# Minibinder substitutions against 4-carboxymuconolactone decarboxylase

The target is 4-carboxymuconolactone decarboxylase from Actinomycetes.

Target sequence: MNDRYARGLARQAELRGADERREVYDLLADTAPDLSRLAVEFAYGNVHARDGLDAARRELVILGALVALGDTRPQLRAHTSAALAAGLRPGEIVEAVMQAVPYAGFPRVFTAMTAVREVFADRGLLPVTAGRTGPCPPP

Starting binder sequence: SNDDLSEEELEENIKVLKKVKEVAEVITKSFIKSLKEIAASGLSPEKKLKQAKKATKNFIYEMERLMGYAKENLN

Computed backbone of the complex, before any changes:
């Protein structure tokens, strides 16, 4: 289990989002310190670190799930940062969240998009160029 | 720190410190990448400094958590 924790720390560093995680983890340190340890070990050191799907595709699935759950603004911000770190462009992240509209509804998507926008603003990535994905490889 | 450290415990310590080194390399590489992205960004100089301070705080935080792992696993 301790190797999974070390793997989780490395995975979190690669995916960034530490600002968002640190605020929550520090807030809960006097209440449920093991909650963050379990998140490091299981979410990052186990599931995210599995073979068979790359980090960028994993982040797209995570973003979709967080949109659908609702009330996940800190996690949406952390995983927007992770998606960028995994190589997704801002426009691709916007499209992933847009794709949730038919399945999660407009209210949840509007709320989620504001969290995404906040990360982009912090990093100087606004405005997002609609439809732009950078140099597009041949179909 | 006495003479009852077993060969198994010594081997465990070596593995732990090797893992610490590997994770520290990842943390450092990610920090350097963050600084390069900030430098190349379209942010104002004031916002660049703000983001660089955040990246540094994150680096320190991640290293502290790595040291916690080492503390819990060294014999």
């Amino acid at each position: 289990m301790n190797d999974r924790y070390a793997r989780g720390l490395a995975r979190q560093a690669e995916l960034r989002g530490a600002d968002e995680r640190r605020e929550v983890y520090d807030l809960l340190a006097d209440t449920a310190p093991d909650l963050s340890r379990l998140a490091v070990e299981f979410a990052y050191g186990n599931v995210h670190a599995r073979d068979g799907l790359d980090a960028a595709r994993r982040e797209l699935v995570i973003l979709g799930a967080l949109v659908a759950l609702g009330d996940t603004r800190p996690q949406l911000r952390a995983h927007t940062s992770a998606a960028l770190a995994a190589g997704l462009r801002p426009g691709e992240i916007v499209e992933a969240v847009m794709q949730a509209v038919p399945y999660a509804g407009f209210p949840r998507v509007f709320t989620a998009m504001t969290a995404v926008r906040e990360v982009f603003a912090d990093r100087g990535l606004l405005p997002v160029t609609a439809g732009r994905t950078g140099p597009c490889p041949p179909p | 720190s006495n003479d009852d450290l077993s060969e198994e415990e010594l081997e465990e310590n070596i593995k732990v410190l090797k893992k610490v080194k590997e994770v520290a390399e990842v943390i450092t590489k990610s920090f350097i990448k963050s600084l390069k992205e900030i430098a190349a960004s379209g942010l104002s100089p004031e916002k660049k400094l703000k983001q660089a301070k955040k990246a540094t705080k994150n680096f320190i935080y991640e290293m502290e958590r790595l040291m916690g792992y080492a503390k819990e696993n060294l014999n």

All structures and binding changes described here are computed predictions, not measurements.

Variant 1. The binder with K15→R in helix 1 and N58→D in helix 2 is predicted to perform on a par with the starting design. K15 has no stable partner, whereas R15 forms a salt bridge with target D3. D58 trades hydrogen bonds to target D19 and R22 for a salt bridge with the latter, but brings a negative charge near the former. Attraction and repulsion may cancel, and the starting design is retained.

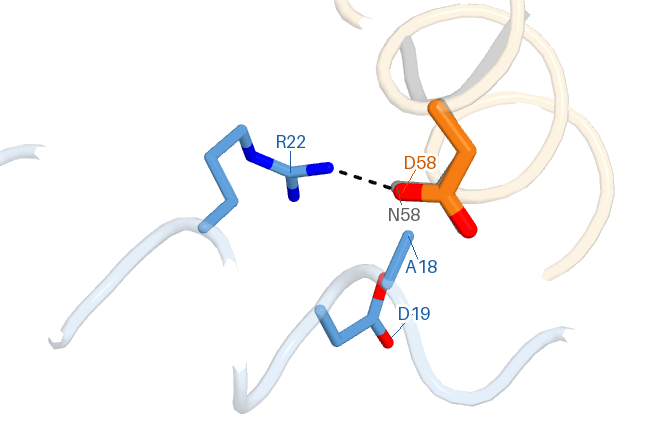
Binder N58→D beside target A18, D19 and R22, with the old side chain gray, the new one orange and target residues blue. Each close-up shows one of several predicted models, with close polar atoms joined by dashes; the text counts only contacts that most of the models share.

Variant 2. With K19→L in helix 1 and N58→D, the complex is expected to form about as readily as before. Binder K19 contacts target A6, and the leucine extends this packing to target D3. D58 again pairs with target R22 while lying near the like-charged D19, which may offset any gain. Neither substitution is kept.

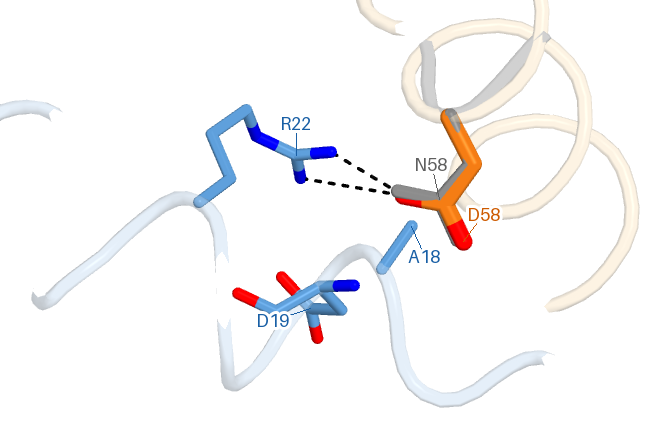
Binder N58→D with target A18, D19 and R22.

Variant 3. E62→N and R65→Q, both in helix 2, are predicted to make the binder looser than the starting design. N62 only grazes target A13, against which the glutamate packs. Q65 keeps target L9 and hydrogen-bonds to Y5, but gives up the arginine's contacts with target Q12 and Y25. The shorter side chains may cover this surface less well.

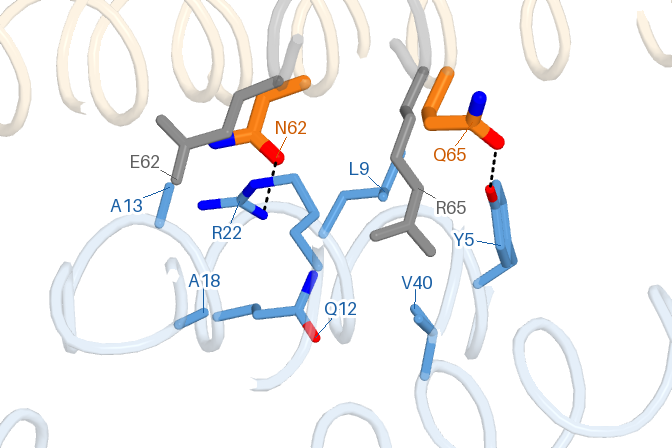
Binder E62→N and R65→Q among target Y5, L9, Q12 and A13.

Variant 4. The form with I27→E in helix 1 and E72→M in helix 2 performs far worse than the starting design in the model. No reliable bound arrangement emerges, so the new contacts are unknown. Plausible costs are placing a charge where I27 meets the nonpolar target A13, and removing the salt bridge from E72 to target R37.

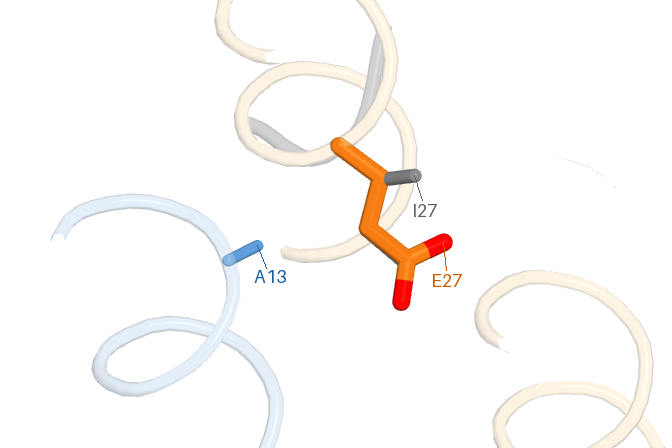
Binder I27→E beside target A13.

Variant 5. If helix 2 undergoes K57→R and L66→F, the complex is predicted to form far less readily. Originally, K57 lightly contacts target R22 and L66 rests against target L9. The variant cannot be placed confidently on the target, so crowding by the larger ring is only a conjecture.

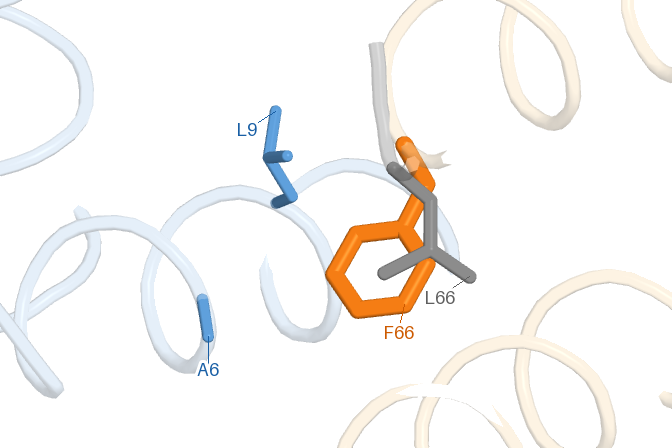
Binder L66→F near target A6 and L9.

Variant 6. K15→R and K19→L, with K47→Q in helix 2, give a much tighter predicted binder than the starting design. R15 gains a salt bridge with target D3, L19 packs against D3 as well as A6, and Q47 just reaches target D122. Binder Y69 adds contacts with target M1 and D3, although R65 loses target Q12 and Y25. Closer engagement of the target's N-terminus may explain the gain, but no substitution is tested alone. All three are carried forward as the best design so far.

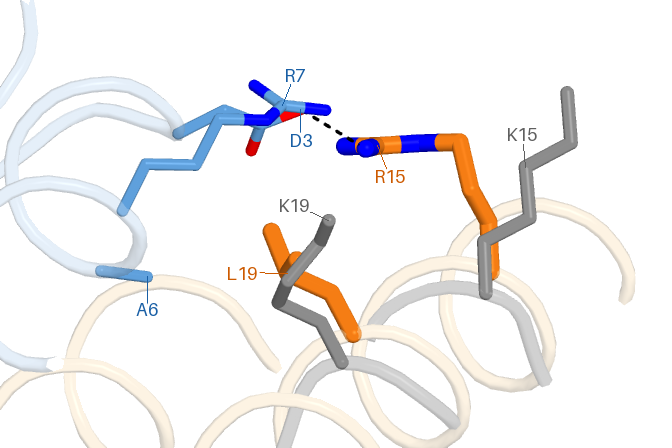
Binder K15→R and K19→L with target D3, A6 and R7.

Variant 7. The form with I27→F and E37→D in helix 1, plus E72→L, is computed to perform worse than the best design so far. F27 reaches target L9 in addition to A13. However, D37 loses the salt bridge with target R16, probably because aspartate is shorter. L72 still packs against target M1, but its side chain cannot hydrogen-bond to that residue's backbone. These polar losses may outweigh the added packing.

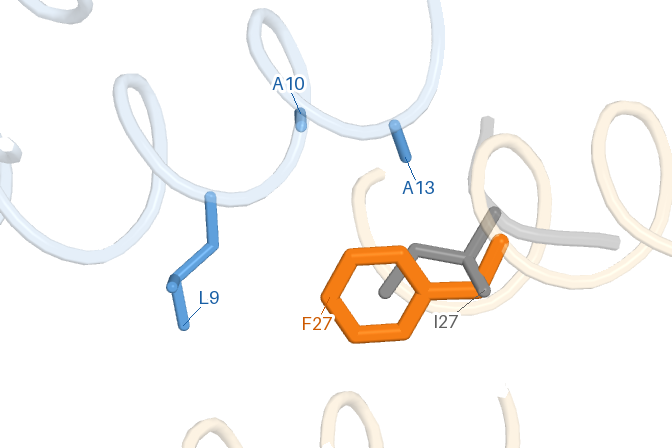
Binder I27→F with target L9, A10 and A13.

Variant 8. With Q51→K and Y69→V in helix 2, the complex is expected to form far less readily, and no dependable pose results. Q51 otherwise hydrogen-bonds to the backbone of target D122, while Y69 lies against target M1, N2, D3 and A6. Valine lacks the tyrosine's reach and hydroxyl, so both ends of the interface may be weakened.

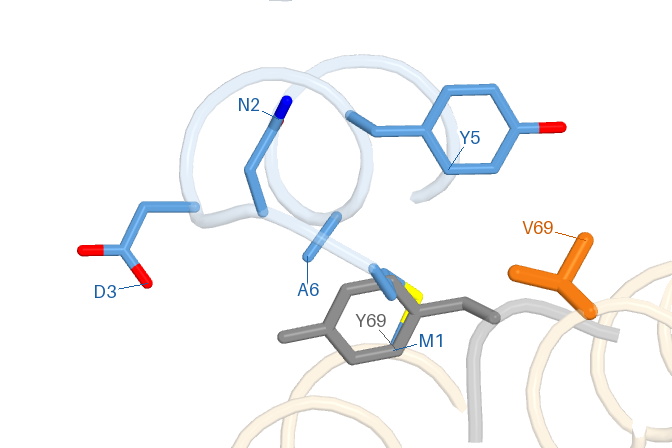
Binder Y69→V with target M1, N2, D3, Y5 and A6.

Variant 9. E9→D, L10→A and L19→K, all in helix 1, are predicted to make the binder much looser than the best design so far. K19 keeps target A6 but loses D3, and the salt bridge from R15 to target D3 also disappears. Binder positions 9 and 10 have no lasting target contact in either form, so any effect there is probably indirect, perhaps through helix stability.

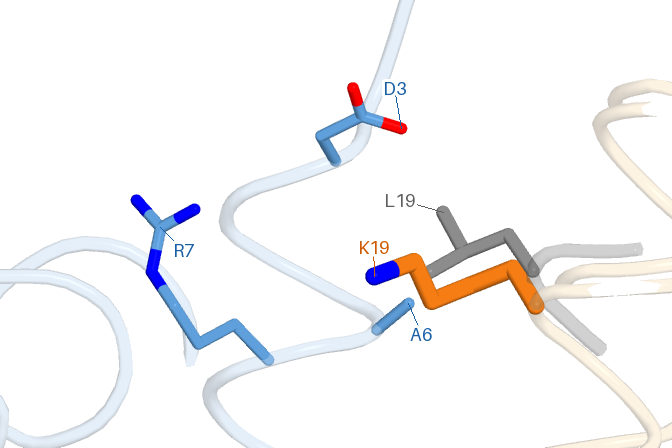
Binder L19→K with target D3, A6 and R7.

Variant 10. In the model, the form with R15→K, V26→G and K33→D in helix 1 performs far worse. K15 loses the salt bridge with target D3, and G26 loses the valine's packing against target A10 and E14. Glycine may also destabilize the helix. D33 removes a positive charge near target R16 but scarcely contacts it, apparently offering little compensation.

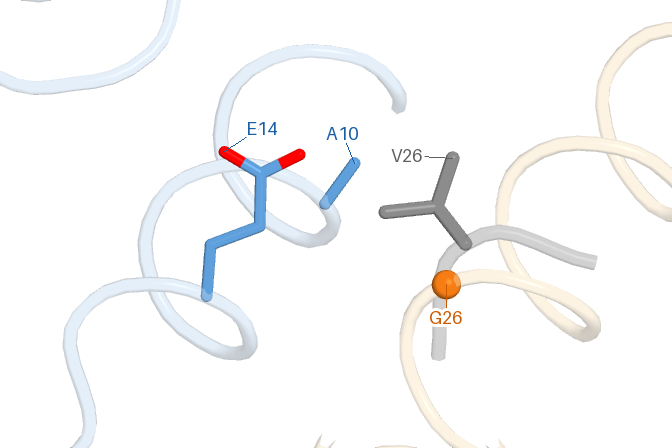
Binder V26→G beside target A10 and E14.

Variant 11. If the binder undergoes E62→I and R65→Q, its complex is predicted to form far less readily. I62 packs against target L9 as well as A13, and Q65 keeps target L9 while adding a hydrogen bond to Y5. Binder S30 loses its bond to the backbone of target A13, but the contacts do not readily explain so large a decline.

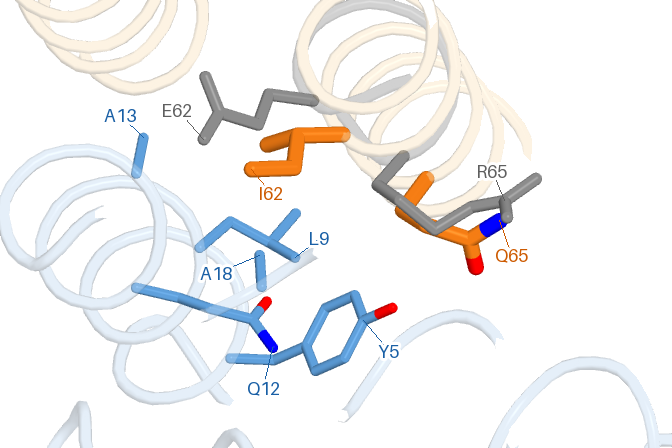
Binder E62→I and R65→Q among target Y5, L9, Q12 and A13.

Variant 12. K50→L, L66→F and Y69→F in helix 2 give a much looser predicted binder. L50 loses a marginal contact with target D122, while F66 meets target L9 more fully than leucine does. F69 has no hydroxyl to bond with target D3, and both it and binder E72 lose target M1. Weaker anchoring at the N-terminus is plausible, although L66→F also appears in variant 5 and may contribute.

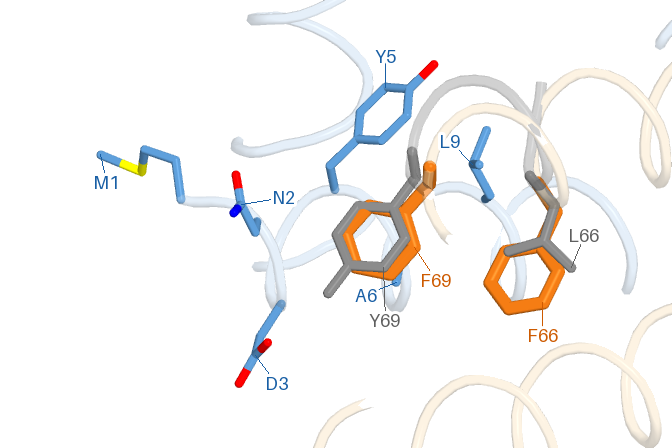
Binder L66→F and Y69→F with target M1, N2, D3, Y5, A6 and L9.

Variant 13. The form with L19→K and, at the binder's C-terminus, N75→Q is predicted to perform worse than the best design so far. Position 75 has no stable target contact either way, so the likelier cause is the lysine's loss of packing against target D3. The decline is smaller than in variant 9, suggesting that the other substitutions there carry a cost.

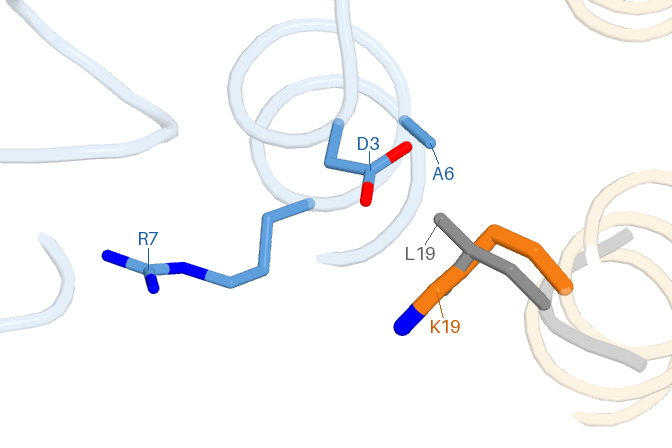
Binder L19→K beside target D3, A6 and R7.

Variant 14. With R15→P, L19→F and Y69→S, the complex is expected to form far less readily. F19 keeps the leucine's contacts and adds target N2. However, P15 loses the salt bridge with target D3 and may distort helix 1. The small S69 touches only target Y5, giving up the tyrosine's broad packing and its hydrogen bond.

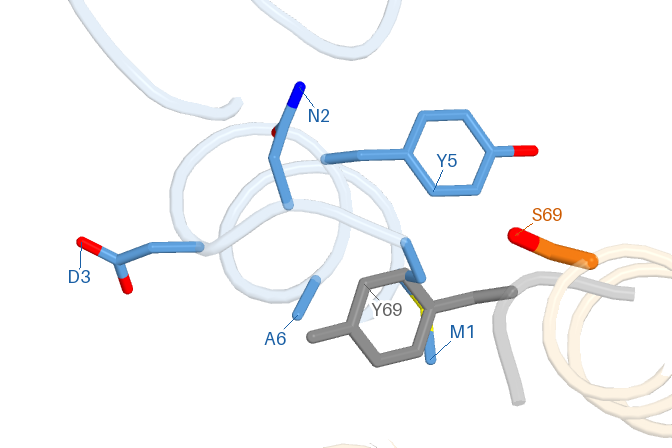
Binder Y69→S with target M1, N2, D3, Y5 and A6.

Variant 15. L19→Y, E37→F and E72→Y are predicted to make the binder much looser, leaving no trustworthy model of the complex. The aromatic rings replace a compact leucine against target D3 and A6, and glutamates that bond to target R16 and M1. Added bulk, lost polar pairing or both could be responsible.

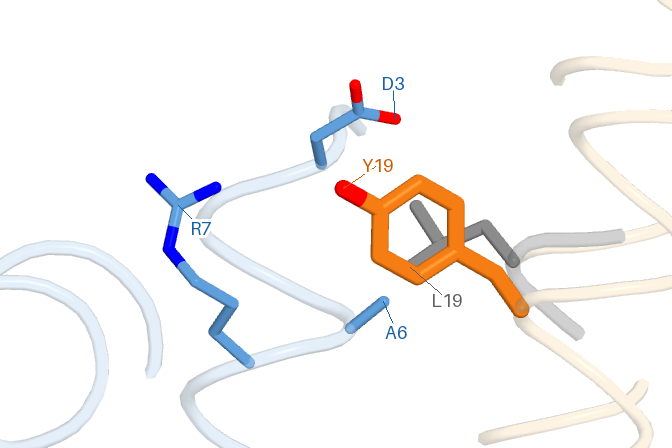
Binder L19→Y with target D3, A6 and R7.

Variant 16. The N58→D, E62→D form is computed to perform better than the best design so far, and both substitutions are kept. D58 still packs against target A18, but loses its hydrogen bonds to target D19 and R22 and sits near the like charge of D19. D62 exchanges packing against target A13 for light contact with target L9, A13 and A18. These changes do not explain the gain. It may be indirect, since binder Q51 now packs against target R123 and R65 regains its hydrogen bond to target Q12.

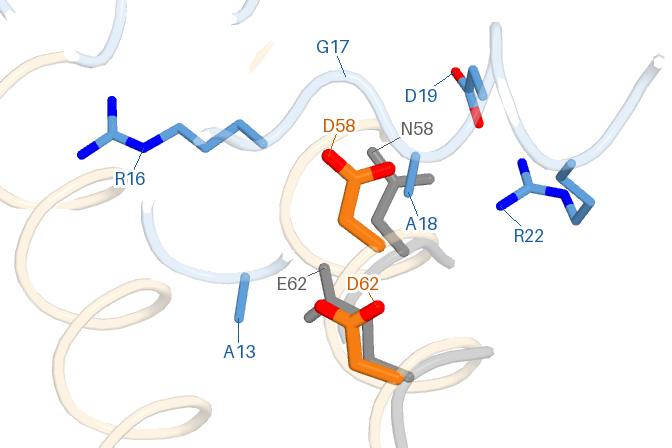
Binder N58→D and E62→D with target A13, A18, D19 and R22.

Variant 16 is the best design overall. It carries K15→R, K19→L, K47→Q, N58→D and E62→D, and is predicted to bind far better than the starting design, with a confidently modelled interface.

Final binder sequence: SNDDLSEEELEENIRVLKLVKEVAEVITKSFIKSLKEIAASGLSPEQKLKQAKKATKDFIYDMERLMGYAKENLN

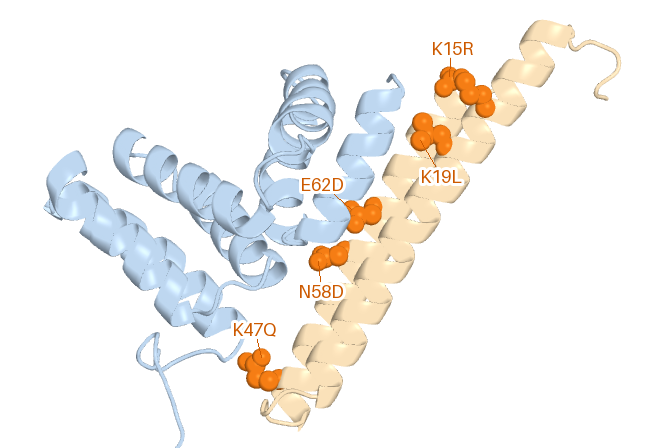
The final complex, with the target pale blue, the binder pale orange and side chains that differ from the start as orange spheres.

The predictions favor a binder that grips the target's N-terminus. Arginine at binder position 15 pairs with target D3, leucine at 19 packs against target D3 and A6, and tyrosine at 69 supplies both a broad ring and a hydrogen bond. Further along, the aliphatic binder residues V23, V26, I27 and L66 cover target A6, L9, A10 and A13.

Around this nonpolar strip, the favored designs keep polar side chains of sufficient reach: binder E37 for target R16, R65 for target Q12, and S30, Q51 and E72 for the target backbone at A13, D122 and M1, respectively. Aspartates at binder positions 58 and 62 are favored as a pair.

Because substitutions always come in groups, what to avoid is inferred. The predictions disfavor designs that put charge at binder position 27, glycine at 26 or phenylalanine at 66, return position 19 to lysine, or replace R15, E37, R65, Y69 or E72.